# Side-chain substitutions in a minibinder against a Prevotellaceae PIN-domain protein

The target is a predicted nucleic acid-binding protein from Prevotellaceae that contains a PIN domain.

Target sequence: MKRVFLDTNILVDYVLGREHGDDAEQLLQHGKNGTVSLSASYLTFANMAYILKGKTDVYGLFHNLHEYIAVLPTDDAQLVAAMGQRVRDFEDMLQYQCAKAAGCDVIVTNNGRDFAEFCNLPLLTAAEFLTELSGK

Starting binder sequence: QEEEEEEEELRERAGRRLRALLREIAEELGVPVSDVYMPFMRRFREALRAARAARGDDDEDDSESEYRVYLSFAASVLNNPGAFLALVKRELAQ

Predicted complex (target, then binder):
């Protein structure tokens, strides 16, 4: 089973119905059905609460997502590792360190360019991941 | 500021009522809450996209507009839960 780490923007774009939101829904269905293992950092939920404040019922959203998205811990070692390299997007570096520490197989993101500077895991959009999943 | 706090309390109360309804529907249908919540989110996203289309081609975030869409949509579900239950049943039958 593929262990998929979800970038925060996948979930935000899903909730707000942005361009890639329908692909994100299909990916979430695979997680709900047990076809893939979905995960996100604890930090993702803090960011979503801030971004989505006043736009939707965050508590209802989080209760639902938590049924099929594993929330991965963050710790001091991840922060120390992240601080060891100057990067353009420190938040994405923290997500990467979280995904790496948990042994995720792939990061799914709408902004792979933001991770490309430092990430040694495969970077796919939801659409690209779904295409690979169906071809296997 | 006091108006802003009152709106926040109303929003939170509506959110609690909505979550309770969705759990009740899931219990009635014998399915996980996520099977009820996904159709709810799909309809909410459709409402957001419709609202954006009505405003024109504006790529800027408009938190107040999205807030109003959420409140209107949540109220519509709370005011006619039977229609939403029927929607969920149709989605699950697929």
């Amino acid at each position: 089973m593929k262990r998929v780490f979800l970038d925060t923007n996948i979930l935000v774009d899903y909730v707000l119905g942005r361009e890639h939101g329908d692909d994100a829904e299909q990916l979430l269905q695979h997680g709900k059905n047990g076809t893939v293992s979905l995960s996100a950092s604890y930090l993702t939920f803090a960011n979503m609460a801030y971004i989505l404040k006043g736009k939707t019922d965050v508590y209802g959203l989080f209760h639902n997502l938590h049924e099929y998205i594993a929330v991965l811990p963050t710790d001091d070692a991840q922060l120390v590792a992240a601080m060891g390299q100057r990067v353009r997007d420190f938040e994405d570096m923290l997500q990467y360190q979280c995904a790496k520490a948990a042994g995720c197989d792939v990061i799914v993101t709408n902004n792979g360019r933001d991770f490309a500077e430092f990430c040694n895991l495969p970077l796919l959009t939801a659409a690209e991941f779904l295409t690979e999943l169906s071809g296997k | 500021q006091e108006e802003e706090e009152e709106e926040e309390e109303l929003r939170e109360r509506a959110g609690r009522r909505l979550r309770a309804l969705l759990r009740e529907i899931a219990e009635e249908l014998g399915v996980p809450v996520s099977d009820v919540y996904m159709p709810f989110m799909r309809r909410f996203r459709e409402a957001l996209r419709a609202a954006r289309a009505a405003r024109g081609d504006d790529d800027e975030d408009d938190s107040e507009s999205e807030y109003r869409v959420y409140l209107s949509f949540a109220a519509s579900v709370l005011n006619n839960p039977g229609a939403f239950l029927a929607l969920v049943k149709r989605e699950l039958a697929q």

All structures here are predicted, and every binding outcome is computed from them rather than measured.

## 1. Histidine in place of Arg19

Following substitution of histidine for Arg19 in the binder's first helix, the complex is predicted to be about equally stable. Arginine forms a salt bridge with target Asp57 and lies against Tyr59 and Gly60. The shorter, largely neutral histidine gives up the bridge and rests against Gly60 and His63, which may compensate. The starting design remains the baseline.

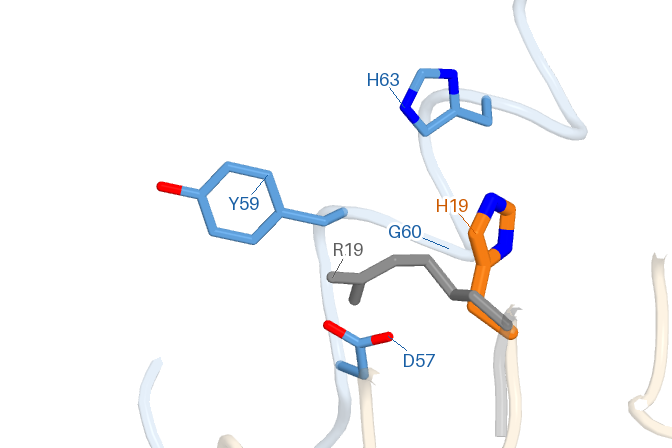
Histidine in place of Arg19 near target Asp57, Tyr59, Gly60 and His63, with the old side chain gray, the new one orange and target residues blue. Only one of the repeated predictions is pictured each time, with dashes for its possible hydrogen bonds; a bond that most other predictions lack is treated as absent in the text.

## 2. Isoleucine in place of Tyr37

With isoleucine in place of Tyr37 in the second helix, the binder is predicted to grip the target far worse. Tyrosine covers target Gly60, Leu61 and Asn64 and hydrogen-bonds to the Leu61 backbone. A short, branched side chain probably cannot fill that space, but the mutant cannot be placed reliably on the target, so its contacts are unknown. Tyr37 stays.

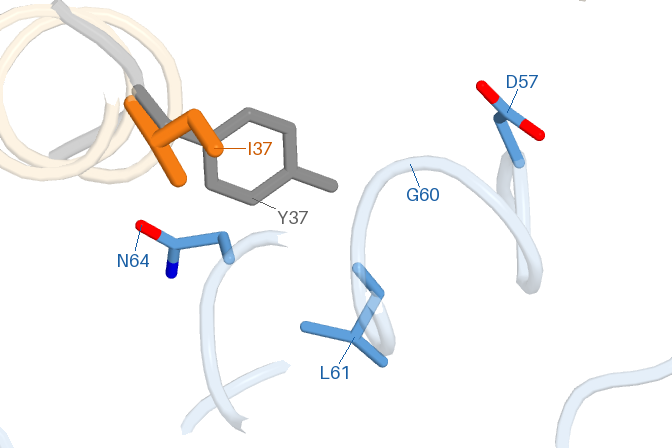
Isoleucine in place of Tyr37, overlaid on the earlier design's pose, near target Asp57, Gly60, Leu61 and Asn64.

## 3. Arginine in place of Ser34

If arginine replaces Ser34 in the second helix, the target is expected to find the binder an essentially unchanged partner. Serine touches target Lys32 and Tyr68 and hydrogen-bonds to Glu67. Arginine still meets Lys32 and forms a salt bridge with Glu67, apparently a fair exchange. The baseline keeps serine.

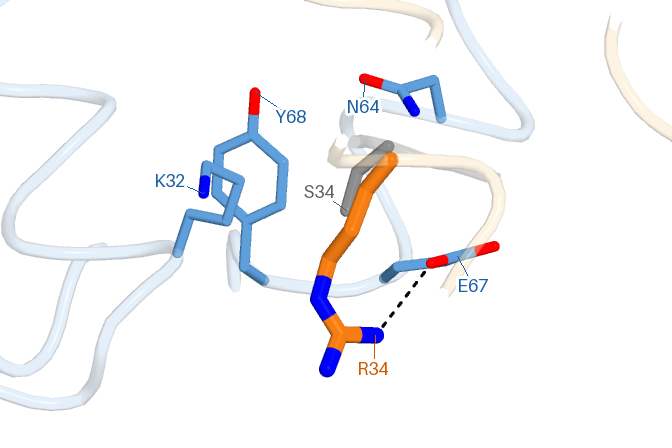
Arginine in place of Ser34, with target Lys32, Asn64, Glu67 and Tyr68.

## 4. Phenylalanine in place of Tyr70

With phenylalanine in place of Tyr70 in the third helix, the binder is predicted to outperform the baseline. Tyrosine lies along the target loop at Lys55, Thr56 and Asp57, and phenylalanine keeps the Thr56 and Asp57 contacts. Elsewhere, binder Arg49 gains contact with target Gly17. The tyrosine hydroxyl has no hydrogen-bond partner on the target, so removing it may spare the cost of stripping its water. This mutant becomes the baseline.

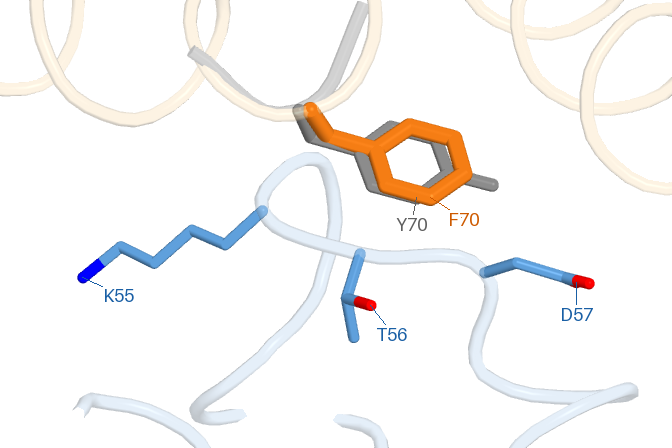
Phenylalanine in place of Tyr70, with target Lys55, Thr56 and Asp57.

## 5. Tyrosine in place of Val33

Under substitution of tyrosine for Val33 in the second helix, predicted binding is far better. Valine only grazes target Asn64, whereas tyrosine spreads over Gly60, His63 and Asn64, with a backbone hydrogen bond to Glu67. The broad ring plausibly covers helical surface that valine cannot reach.

Other contacts shift too: binder Arg11 and Ser34 gain hydrogen bonds to target Gly54 and Lys32, respectively, while binder Tyr37 loses its bond to Leu61. Tyr33 joins Phe70 in the baseline.

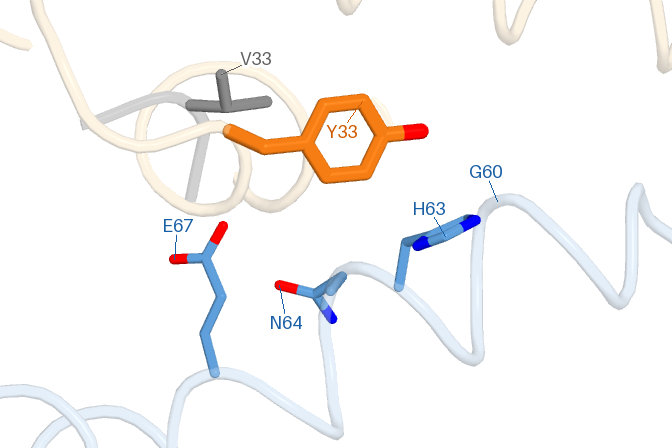
Tyrosine in place of Val33, with target Gly60, His63, Asn64 and Glu67.

## 6. Threonine in place of Glu66

Here threonine in place of Glu66, in the third helix, lowers predicted binding. Glutamate touches target Leu16 and forms a salt bridge with Lys55. Threonine, short and uncharged, merely touches Lys55. A new bridge from binder Asp61 to target Arg18 seems not to repay the loss, and Glu66 is retained.

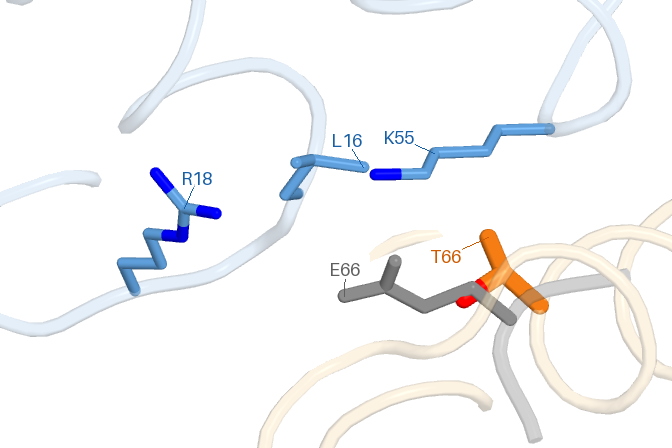
Threonine in place of Glu66, with target Leu16, Arg18 and Lys55.

## 7. Phenylalanine in place of Met38

Following substitution of phenylalanine for Met38 in the second helix, the modelled complex is about as stable as before. Methionine contacts target Gln29, Lys32 and Tyr68, and the ring adds Glu25 and Leu28. The wider footprint brings no evident benefit, perhaps because much of this surface is polar. Met38 stays.

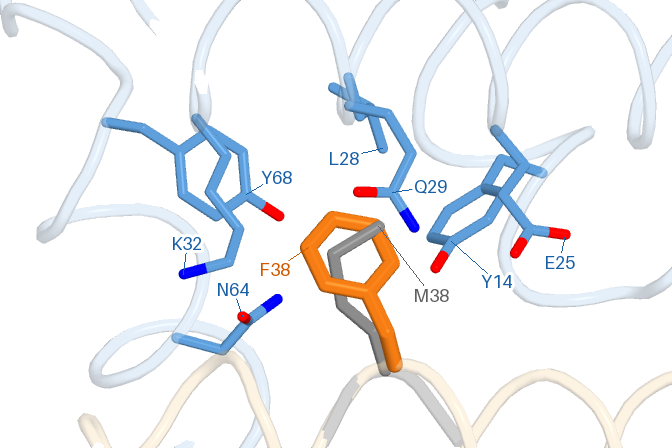
Phenylalanine in place of Met38, with target Tyr14, Glu25, Leu28, Gln29, Lys32, Asn64 and Tyr68.

## 8. Tyrosine in place of Phe44

With tyrosine in place of Phe44 in the second helix, the binder's predicted grip is about the same. Phenylalanine brushes target Val15, Lys55 and Thr56, while tyrosine hydrogen-bonds to the Lys55 backbone. That bond may only replace those the groups would make with water. The baseline is unchanged.

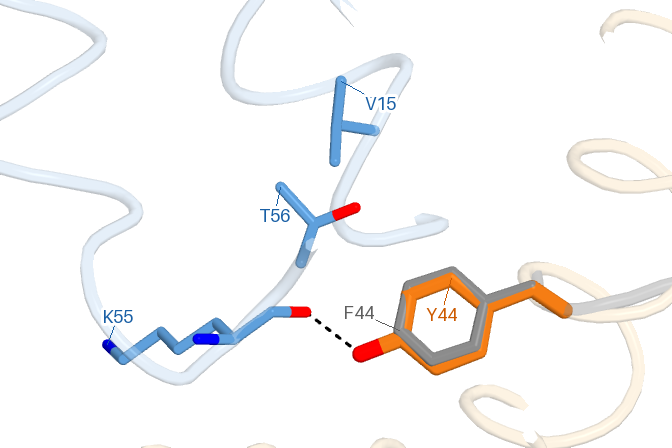
Tyrosine in place of Phe44, with target Val15, Lys55 and Thr56.

## 9. Asparagine in place of Ser34

If asparagine replaces Ser34, the target is expected to find the binder a much looser partner. In the baseline, serine hydrogen-bonds to target Lys32 and Glu67 and touches Tyr68. Asparagine bonds to Asn64 and Glu67 instead, while the binder's neighboring Tyr33 loses its Asn64 contact and its backbone bond to Glu67.

Size alone is an unlikely cause, since arginine is tolerated in the earlier Val33 design. The short amide may compete with Tyr33 for Asn64. Serine stays.

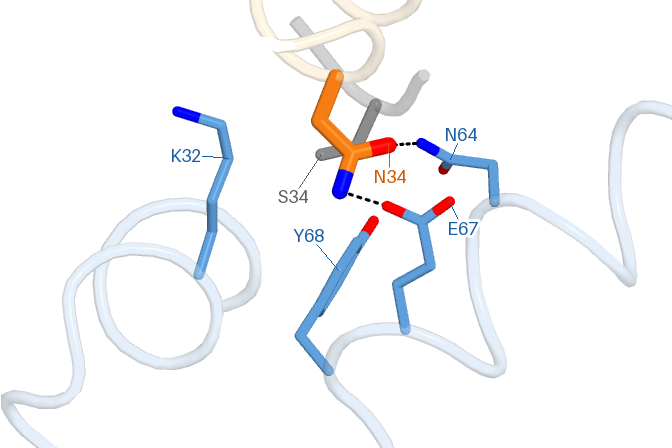
Asparagine in place of Ser34, with target Lys32, Asn64, Glu67 and Tyr68.

## 10. Glutamine in place of Tyr33

With glutamine in place of Tyr33, the binder is predicted to underperform the baseline. Tyrosine's coverage of target Gly60, His63 and Asn64 dwindles to glancing contact with Asn64 and Glu67. Since valine also falls short, the site appears to favor a broad, flat ring. Tyr33 is kept.

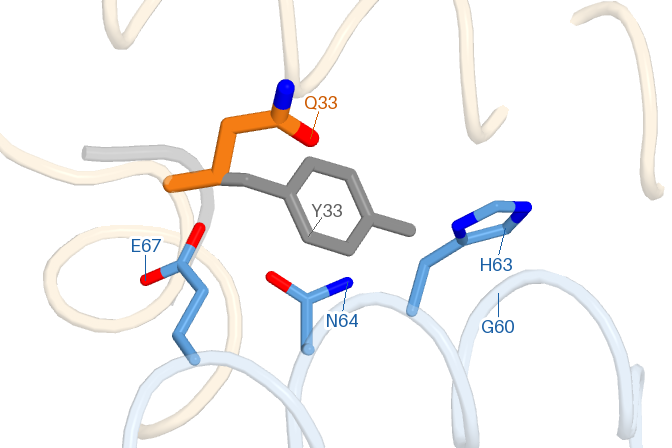
Glutamine in place of Tyr33, with target Gly60, His63, Asn64 and Glu67.

## 11. Proline in place of Arg11

Under substitution of proline for Arg11 in the first helix, computed binding is worse. Arginine lies against target Gly54 and hydrogen-bonds to its backbone, whereas proline makes no lasting contact. Proline also lacks the backbone NH that a helix needs, so distortion may add to the loss. Arg11 remains.

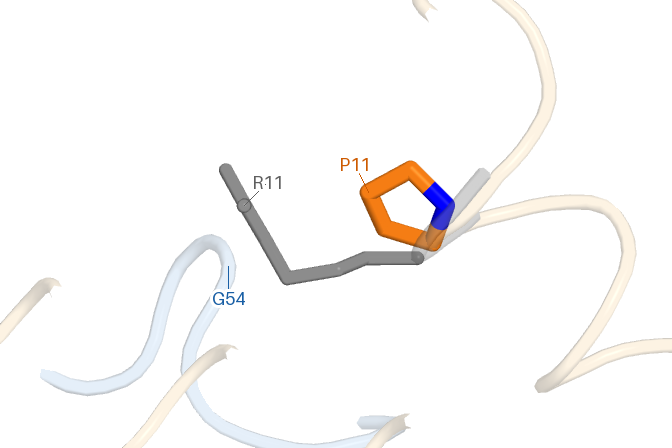
Proline in place of Arg11, with target Gly54.

## 12. Lysine in place of Tyr67

Here lysine in place of Tyr67, in the third helix, keeps predicted binding steady. Both side chains lie against target Gly54 and Lys55, suggesting that lysine's hydrocarbon stem can stand in for the ring. The baseline keeps tyrosine.

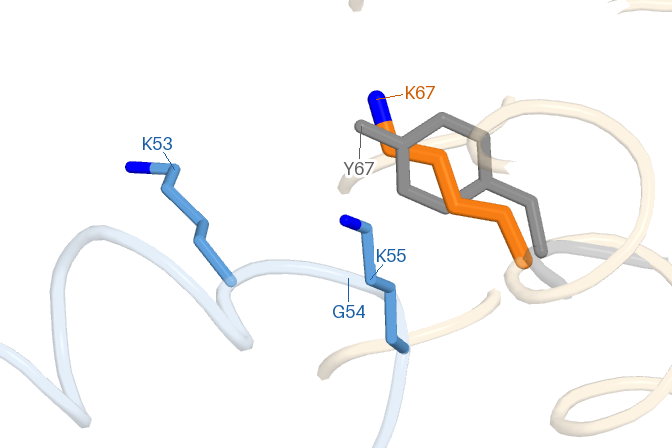
Lysine in place of Tyr67, with target Lys53, Gly54 and Lys55.

## 13. Tyrosine in place of Arg23

Following substitution of tyrosine for Arg23 in the first helix, the complex's predicted stability is little changed. Arginine scarcely reaches target His63, while tyrosine hydrogen-bonds to it. Competition from water may again limit what such a bond is worth. The substitution is not carried forward.

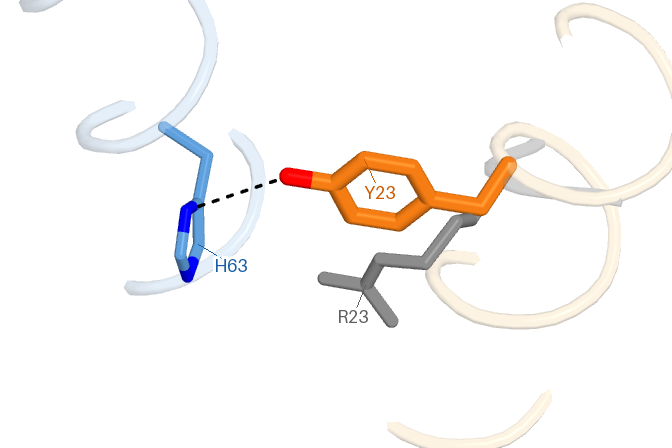
Tyrosine in place of Arg23, with target His63.

## 14. Methionine in place of Arg42

With methionine in place of Arg42 in the second helix, the binder is expected to hold the target about as well. A salt bridge with target Glu25 gives way to a faint contact. Binder Arg45 also pairs with Glu25, which may make the lost bridge redundant. Arg42 stays.

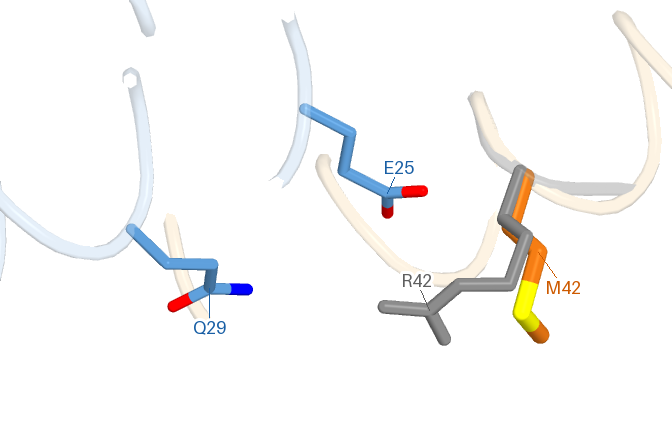
Methionine in place of Arg42, with target Glu25 and Gln29.

## 15. Glutamine in place of Tyr67

If glutamine replaces Tyr67, the target is predicted to find the binder a comparable partner. Glutamine keeps tyrosine's contact with target Gly54 but not Lys55, and binder Ser63 loses its hydrogen bond to Lys55. As with lysine, the ring seems dispensable. The baseline stands.

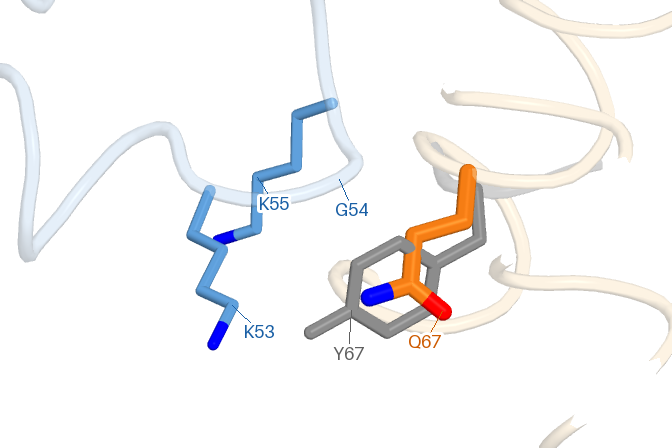
Glutamine in place of Tyr67, with target Lys53, Gly54 and Lys55.

## 16. Aspartate in place of Glu8

With aspartate in place of Glu8 in the first helix, the binder roughly matches the baseline in predicted binding. The shorter acid loses glutamate's salt bridge with target Lys53, and binder Arg11 loses its hydrogen bond to Gly54. Neither appears essential, so the proline result at position 11 probably reflects more than that missing bond. Glu8 is retained.

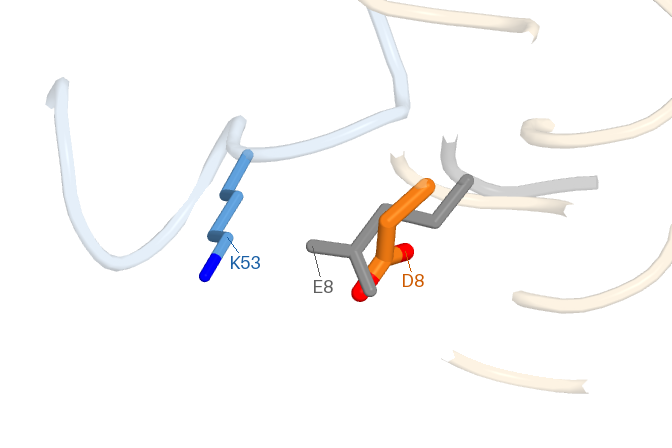
Aspartate in place of Glu8, with target Lys53.

## 17. Tyrosine in place of Gly15

Under substitution of tyrosine for Gly15 in the first helix, modelled binding is worse. Glycine only skims target Asp57, while tyrosine rests against it. However, binder Arg11 loses contact with target Gly54, and binder Tyr33 with Gly60. The added bulk may wedge the partners apart. Gly15 stays.

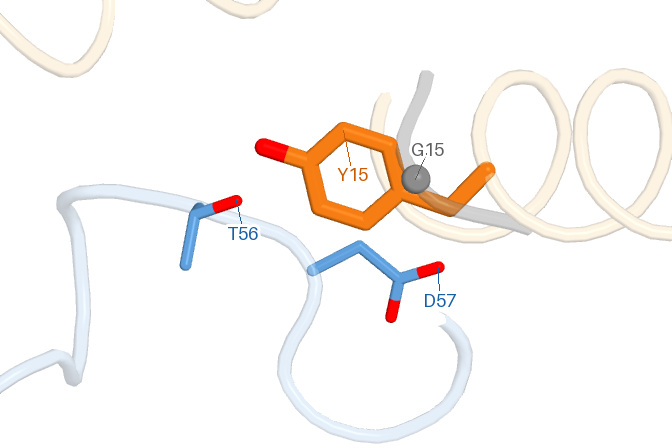
Tyrosine in place of Gly15, with target Thr56 and Asp57.

## 18. Isoleucine in place of Arg42

Here isoleucine in place of Arg42 leaves predicted binding about level. It touches target Glu25 but cannot form arginine's salt bridge. Together with the methionine mutant, this suggests that the position needs no charge. The baseline is unchanged.

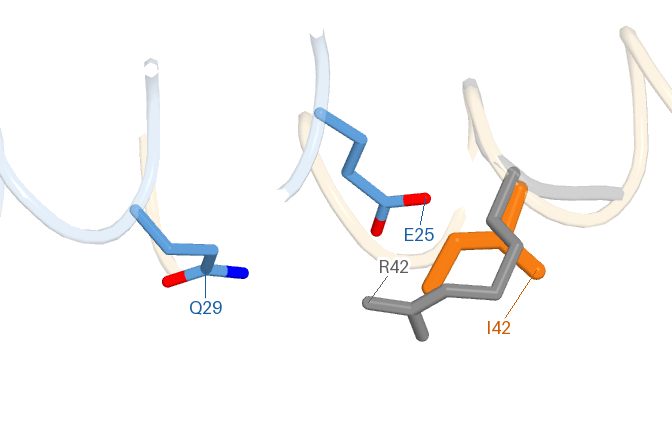
Isoleucine in place of Arg42, with target Glu25 and Gln29.

## The resulting design

The best design has tyrosine in place of Val33 and phenylalanine in place of Tyr70. It is predicted to bind far better than the starting binder, and its interface is modelled with confidence.

Final binder sequence: QEEEEEEEELRERAGRRLRALLREIAEELGVPYSDVYMPFMRRFREALRAARAARGDDDEDDSESEYRVFLSFAASVLNNPGAFLALVKRELAQ

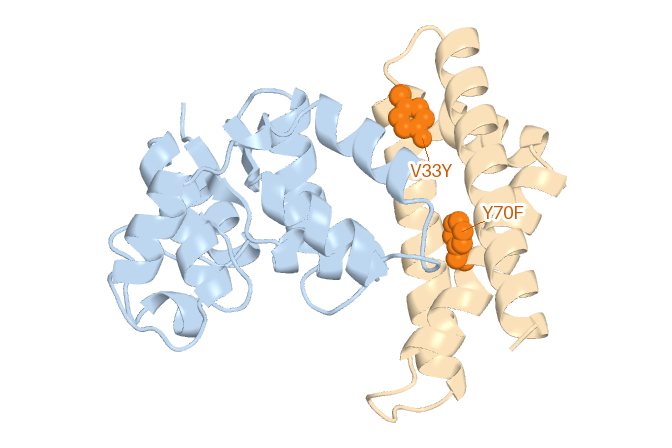
The whole final complex, with the target pale blue, the binder pale orange and the side chains that differ from the start as orange spheres.

## What this target wants from a binder

The predictions favor aromatic rings at binder positions 33 and 37, here both tyrosines, covering the target helix from Gly60 to Asn64. Beside them, serine suits position 34, linking target Lys32 and Glu67. Along the target loop from Gly54 to Asp57, they favor binder Phe70 over tyrosine, Glu66 paired with target Lys55, Arg11 reaching target Gly54, and glycine at position 15.

Binder Arg45 and Arg49 pair with target Asp22, Arg52 bonds to the backbone of Leu16 and Gly17, and binder Met41 and Leu48 supply nonpolar contact. These positions are untested, so their importance is only inferred.

Binder positions 8, 19, 23, 38, 42, 44 and 67 tolerate the substitutions tried, and extra contacts there bring no predicted gain. The models argue most strongly against isoleucine at 37, asparagine at 34 and valine at 33, and also against glutamine at 33, threonine at 66, proline at 11 and a bulky ring at 15.